Side-chain swaps in a nanobody designed against a DUF3221 domain-containing protein

The target is a DUF3221 domain-containing protein from Bacillaceae, and the sequence used may represent just one domain of it. The site lies mainly on β-strands, where aliphatic side chains sit among acidic ones, and extends into nearby loops.

Target sequence: MKYLLRFLLLVSLTLIGCSPDASQANNADLEAEIIDINEDDTIIVVVIDARSQGYRDYINNKIKLGIPSDYSIDGFQEGQLISVWLNGLIDTEPPSGSATKIKVH

Starting nanobody (VHH, 115 residues): QVQLVESGGALVQPGGSLRLSCAASGFTLPIKLVRWYRQAPGKEREWVAGMIVAIDYKSYEDSVKGRFTISRDDARNTVYLQMNSLKPEDTAVYYCNVYAGEEYWGQGTQVTVSS

In silico complex, binder last:
Amino acid sequence: MKYLLRFLLLVSLTLIGCSPDASQANNADLEAEIIDINEDDTIIVVVIDARSQGYRDYINNKIKLGIPSDYSIDGFQEGQLISVWLNGLIDTEPPSGSATKIKVH
Amino acid sequence: QVQLVESGGALVQPGGSLRLSCAASGFTLPIKLVRWYRQAPGKEREWVAGMIVAIDYKSYEDSVKGRFTISRDDARNTVYLQMNSLKPEDTAVYYCNVYAGEEYWGQGTQVTVSS
């Protein structure tokens, strides 16, 4: 009985110890507030903060984000603060891009 | 060091008004986002109002639009929630929330709307 518990703890520690999301959560490209939610699976946000240098010029401006395909638009609402990972913005009005990951605060 | 202290919660009759205050102190980074949340007994905490400070963009949950007004006094580093035409369903603990590099929460102030 004691040896089985020790083995279970060792297995659980090795599985938990391979969690990459903790470092990725600290490196989101943007922090943003949702100000509008569209029916075409996009959201309008205002950029509150930018951790990636290439996005600092968007702080305090609106951008349009496509939601990652594994998310439901119903999980988002106006007023939420979100962390956003993306692979760039294109020069539309407002600037737009597809989020690769979103974490709601 | 960082503190958010809410005040102004009280017992009021339906149709009454209250002004909540949230005094912010000890921040080393600019306050960029200010918000009010509330939590009624047995319910999840819900967003009530917010303001994006740099652009003075104010937004409200639908049930409080036209009755509540969020504002900020930059000189006093204080956020307000003016609550008018109060209803029994507004009864909750109200929380101040701030983003300044990360999120911070106050301890809350009780608002009770009852005859």

Every structure and every effect on binding described here is computed, and none is measured. Residues are numbered sequentially along each chain, not by an antibody scheme.

In the starting model, CDR1 residue K32 lies against target I48 and forms a salt bridge with target D49. Binder L33 contacts target E33 and L81, and binder R35 hydrogen-bonds to the backbone of target G79. Framework W47 covers target E78 and G79. From CDR2, I52 meets target E33, V46 and I48, I55 meets target V46 and N60, and Y57 meets target I35. From CDR3, Y99 spans target E31, I48, D49 and L81 and hydrogen-bonds to D49, while E103 rests on target L81 and hydrogen-bonds to target H105. All swaps are in the binder, and each variant is built from and compared with the incumbent, the best design up to that point.

L33F, in CDR1, is predicted to be strongly deleterious. The leucine sits against target E33 and L81, whereas the phenylalanine variant cannot be placed on the target reliably. A rigid aromatic ring may be too large for the space that the branched side chain fills. The starting design remains the incumbent.

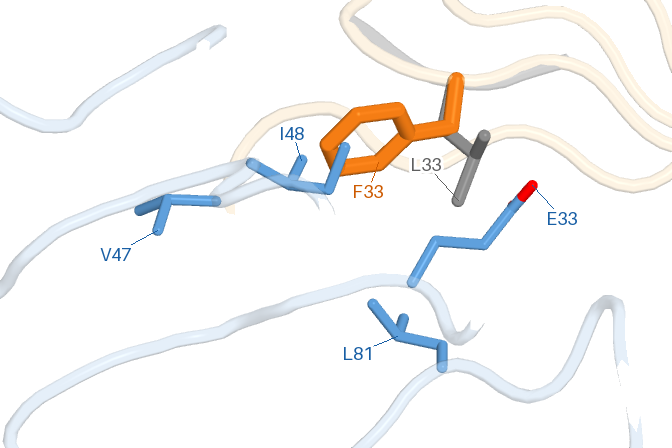
L33F laid onto the earlier design's pose near target E33, V47, I48 and L81, with the old side chain gray, the new one orange and target residues blue. Throughout, dashed lines are the polar contacts of just the one model drawn; some don't hold up in repeat predictions, and the text doesn't count them.

D56S, in CDR2, is predicted to be beneficial. Neither aspartate nor serine makes a persistent contact with the target, so the contacts do not explain the gain. Removing a negative charge near an acidic surface is one possible reason. This variant becomes the incumbent.

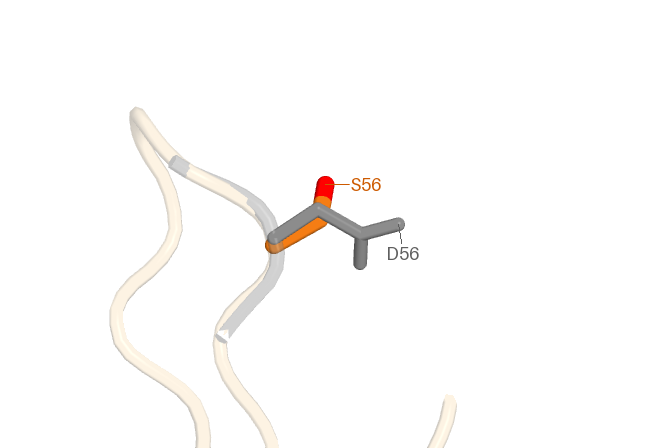
D56S, with no target residue close enough to be drawn.

For R35Q, in CDR1, the predicted effect is negative. Arginine hydrogen-bonds to the backbone of target G79, but with glutamine the nanobody adopts a different pose and the bond goes to the backbone of target N60. The shorter, uncharged side chain appears unable to hold the original arrangement, and the swap is dropped.

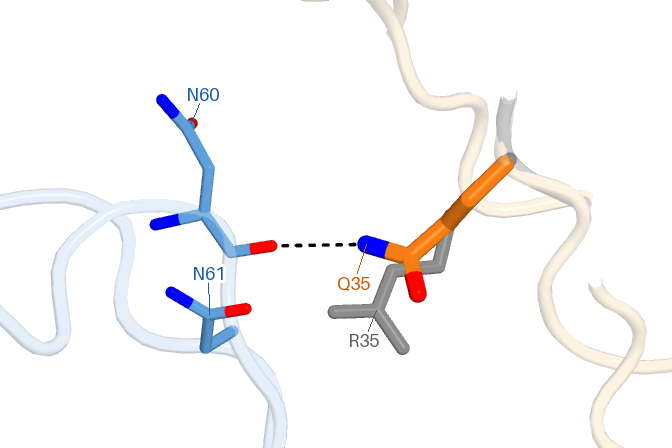
R35Q near target N60 and N61, with the old binder laid onto the new pose.

The CDR2 swap A54Q is predicted to be damaging. Alanine only grazes target N60, while glutamine lies against it and forms a hydrogen bond. Elsewhere, however, binder L33 loses target L81 and binder I52 loses target E33. The new bond at the edge seems to cost packing at the center, and alanine is retained.

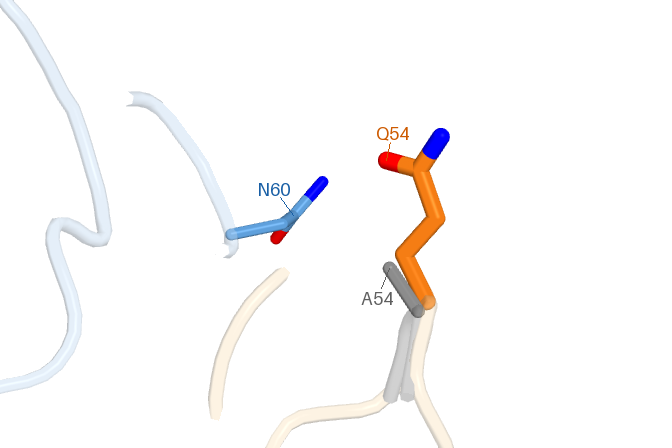
A54Q beside target N60.

L33Y is predicted to be severely damaging. In the incumbent this CDR1 leucine rests on target L81, and with tyrosine no dependable pose emerges. Together with the phenylalanine result, this suggests that the position cannot accommodate an aromatic ring, with or without a hydroxyl. Leucine stays.

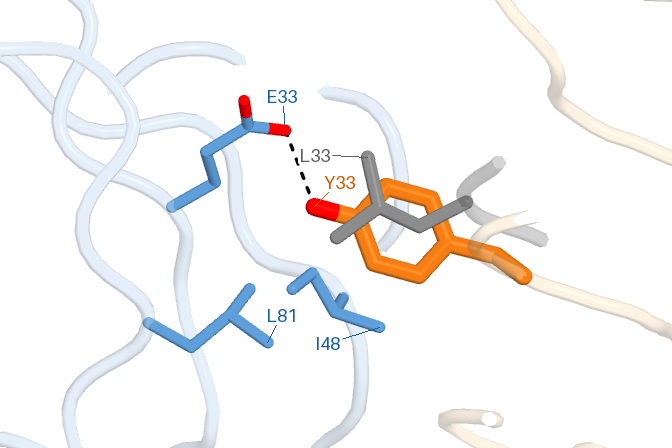
L33Y with target E33, I48 and L81.

I52V in CDR2 and E103F in CDR3 together have a strongly negative predicted effect. The isoleucine contacts target E33, V46 and I48, and the glutamate contacts target L81 and hydrogen-bonds to target H105. The variant has no reliable placement. Valine offers less nonpolar surface and phenylalanine cannot make the glutamate's bond, but the loss cannot be assigned to either swap alone. Neither is kept.

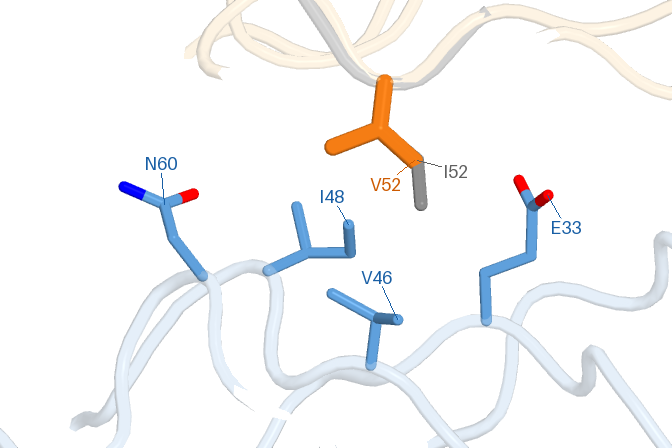
I52V near target E33, V46, I48 and N60, with the variant laid onto the earlier design's pose.

R35K is predicted to be advantageous. Lysine preserves the arginine's hydrogen bond to the backbone of target G79 and adds a salt bridge with target E33. Both side chains are positive, so the gain probably comes from geometry, with the compact amine fitting where it can reach both partners. The new incumbent carries D56S and R35K.

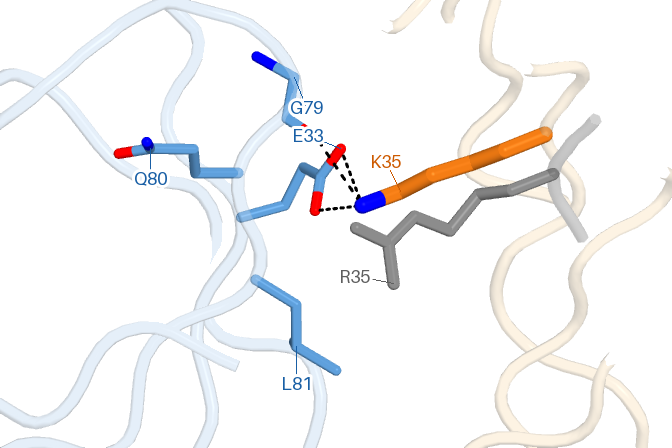
R35K with target E33, G79, Q80 and L81.

At the same position, K35L is predicted to be highly deleterious. Leucine can supply neither the salt bridge with target E33 nor the hydrogen bond to target G79, and the complex becomes too uncertain to describe. A nonpolar group is probably a poor neighbor for a carboxylate and a backbone carbonyl. Lysine is retained.

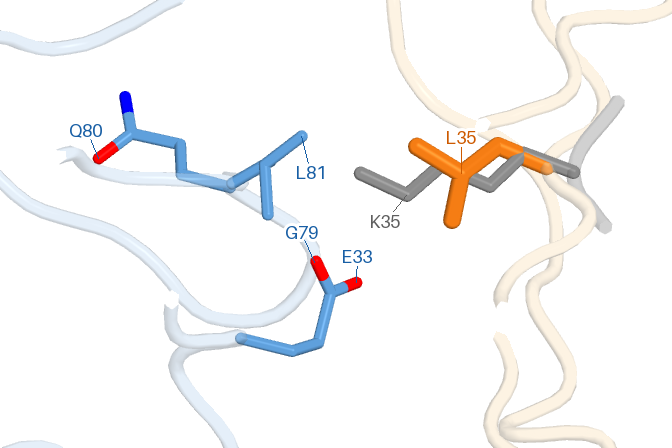
K35L near target E33, G79, Q80 and L81, with the variant laid onto the earlier design's pose.

K35R combined with the CDR2 swap Y57L is predicted to be deleterious. Arginine keeps the bond to target G79 but lacks the salt bridge with target E33. Leucine only brushes target I35 and V46, whereas tyrosine lies firmly against I35. Binder I52, I55 and E103 also lose their packing against target E33, V46 and L81, respectively. The reversion undoes an earlier predicted gain and probably contributes, leaving the share of Y57L unclear. The incumbent stands.

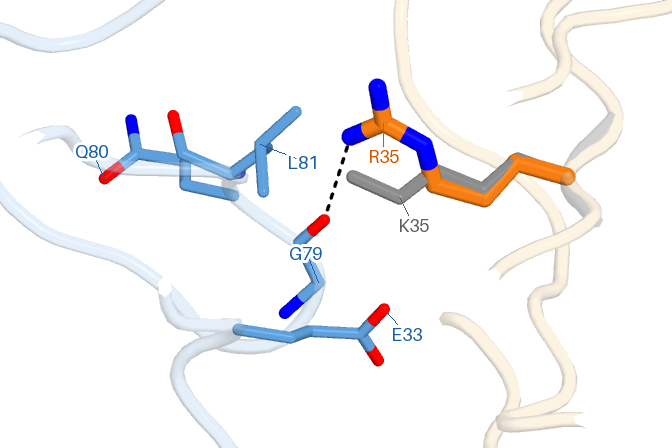
K35R near target E33, G79, Q80 and L81, with the old binder laid onto the new pose.

The predicted effect of I55R, in CDR2, is strongly negative. Isoleucine contacts the nonpolar target V46. Arginine instead lies against target E33 and L81 and forms a salt bridge with E33, in a different pose of the nanobody. The new ion pair apparently does not make up for the arrangement it displaces, and the swap is discarded.

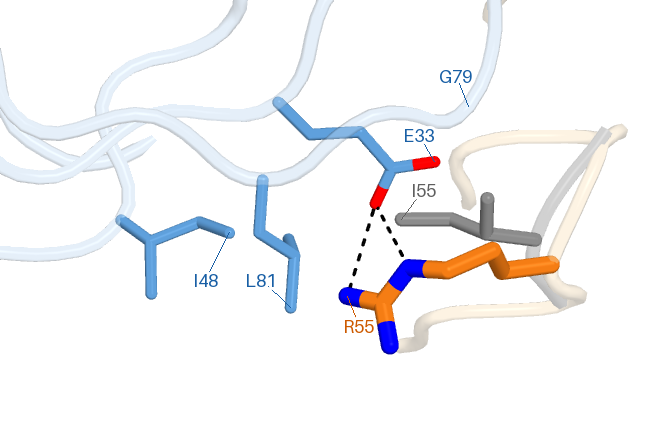
I55R near target E33, I48, G79 and L81, with the old binder laid onto the new pose.

A54S is predicted to be highly damaging. Alanine makes only a glancing contact with target N60, yet the serine variant yields no trustworthy pose. So slight a contact does not explain so large a loss. Both polar replacements fare worse than alanine, possibly through an effect on the shape of CDR2, and alanine stays.

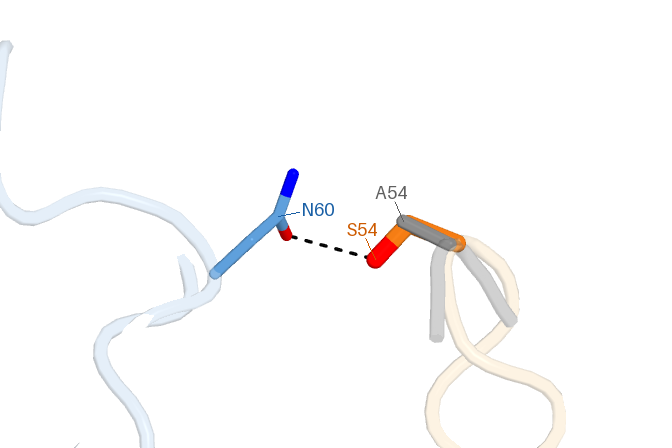
A54S beside target N60.

K58L in CDR2 together with A100S in CDR3 is predicted to be beneficial. Neither position holds a steady contact with the target before or after the change. Nearby, binder I55 gains packing against target N60, and binder E103 against target H105. The effect may be indirect, through the way the loops settle, and neither swap can be credited alone. Both join D56S and R35K in the incumbent.

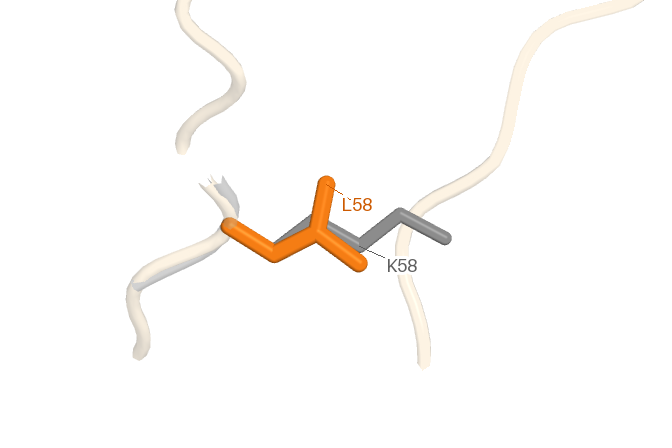
K58L, with the old binder laid onto the new pose and no target residue close enough to be drawn.

E103D, in CDR3, has a strongly negative predicted effect. Glutamate lies along target L81 and H105 and hydrogen-bonds to the histidine, while the aspartate variant cannot be positioned with any certainty. The charge is unchanged, so the missing methylene probably matters, both for reach and for packing. Glutamate is kept.

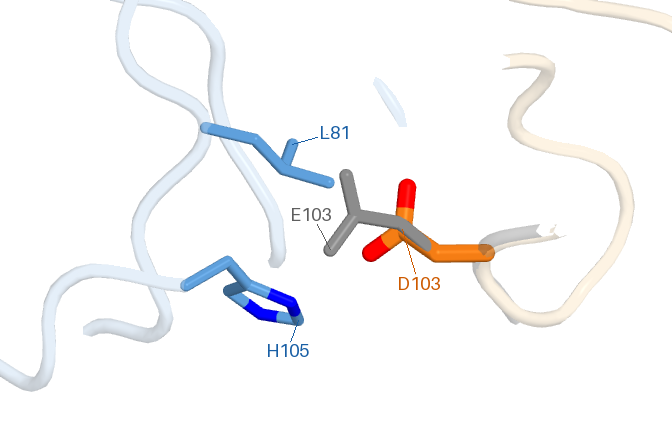
E103D near target L81 and H105, with the variant laid onto the earlier design's pose.

The CDR1 swap K32H is predicted to be strongly deleterious. Lysine lies against target I48, hydrogen-bonds to its backbone and forms a salt bridge with target D49. Histidine keeps only the packing against I48. The pose shifts, and binder E103 loses both its bond and its packing with target H105. A shorter, mostly neutral side chain seems unable to secure this side of the interface, so lysine stays.

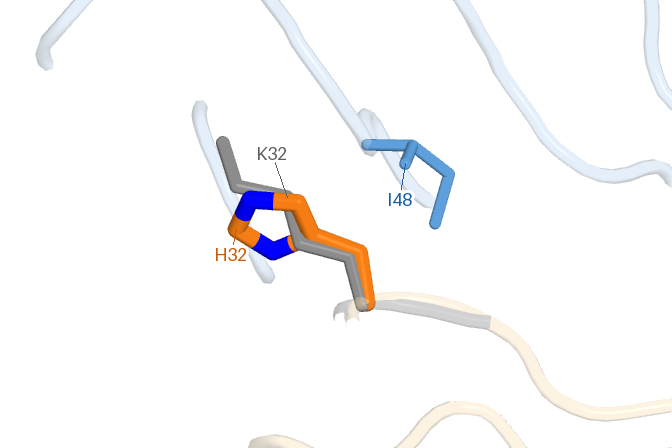
K32H beside target I48, with the old binder laid onto the new pose.

Y99L, in CDR3, is predicted to be severely damaging. Tyrosine spans target E31, I48, D49 and L81 and hydrogen-bonds to D49, but leucine reaches only L81. Binder E103 again loses its hold on target H105. The broad ring and its hydroxyl appear well matched to this mixed nonpolar and acidic patch, and the swap is not adopted.

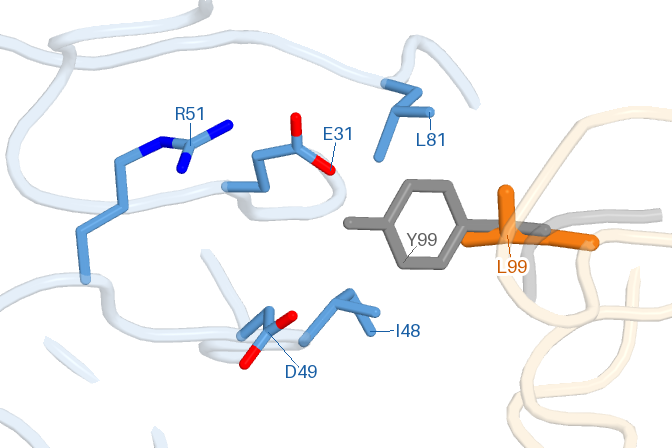
Y99L with target E31, I48, D49, R51 and L81.

For L33R in CDR1 paired with G101R in CDR3, the predicted effect is strongly negative. Leucine nestles among target E33, I48 and L81, and glycine lightly touches target D49 and R51. With both arginines, no reliable pose is found. One could bring charge into a largely nonpolar contact and the other could crowd or repel target R51, but their effects are not separated. The incumbent is unchanged.

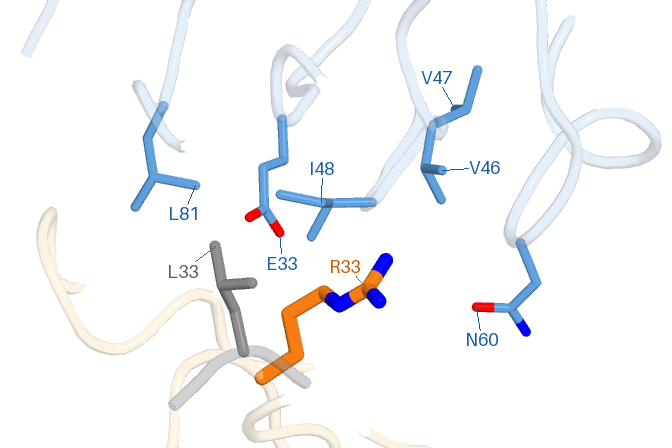
L33R with target E33, V46, V47, I48, N60 and L81.

K35I is predicted to be highly deleterious. The lysine's links to target E33 and G79 disappear, and the nanobody takes a different pose in which the isoleucine merely skims target N60 and N61. As with leucine, a nonpolar side chain seems unable to hold this part of the site. Lysine is retained.

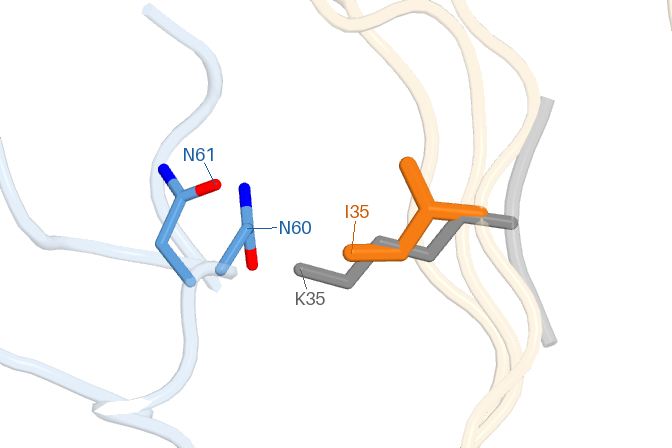
K35I near target N60 and N61, with the old binder laid onto the new pose.

The best design overall carries R35K, D56S, K58L and A100S. It is predicted to be far better than the starting nanobody, and its interface is modelled with confidence.

Final nanobody: QVQLVESGGALVQPGGSLRLSCAASGFTLPIKLVKWYRQAPGKEREWVAGMIVAISYLSYEDSVKGRFTISRDDARNTVYLQMNSLKPEDTAVYYCNVYSGEEYWGQGTQVTVSS

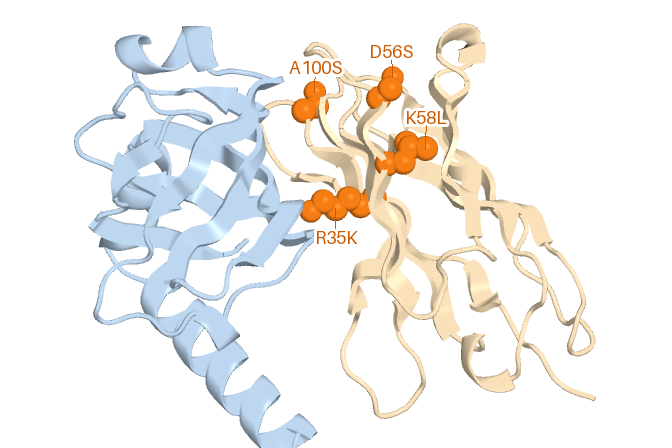
The whole final complex, with the target pale blue, the binder pale orange and the side chains that differ from the start as orange spheres.

The predictions favor a binder that covers the target's aliphatic patch and places polar groups precisely around it. Lysine is preferred at binder position 32, where it engages target I48 and D49, and at binder position 35, where it links target E33 to the backbone of G79. Binder position 33 favors leucine against target E33, I48 and L81. Position 99 favors tyrosine, which combines broad packing with a bond to target D49, and position 103 favors glutamate, long enough to reach target H105. In CDR2, alanine is preferred at 54 and isoleucine at 55. Binder I52, Y57 and W47 complete the interface, although the first two are changed only alongside other swaps and W47 is untested. Outside the direct contacts, the predictions favor S56 and the pairing of L58 with S100.

They disfavor aromatic rings at binder position 33, uncharged side chains at 35, polar replacements at 54, arginine at 55, and shorter side chains at 32, 99 and 103. In these models, a new hydrogen bond or salt bridge helps when it adds to the existing interface, and does not when it comes with lost packing or a different pose.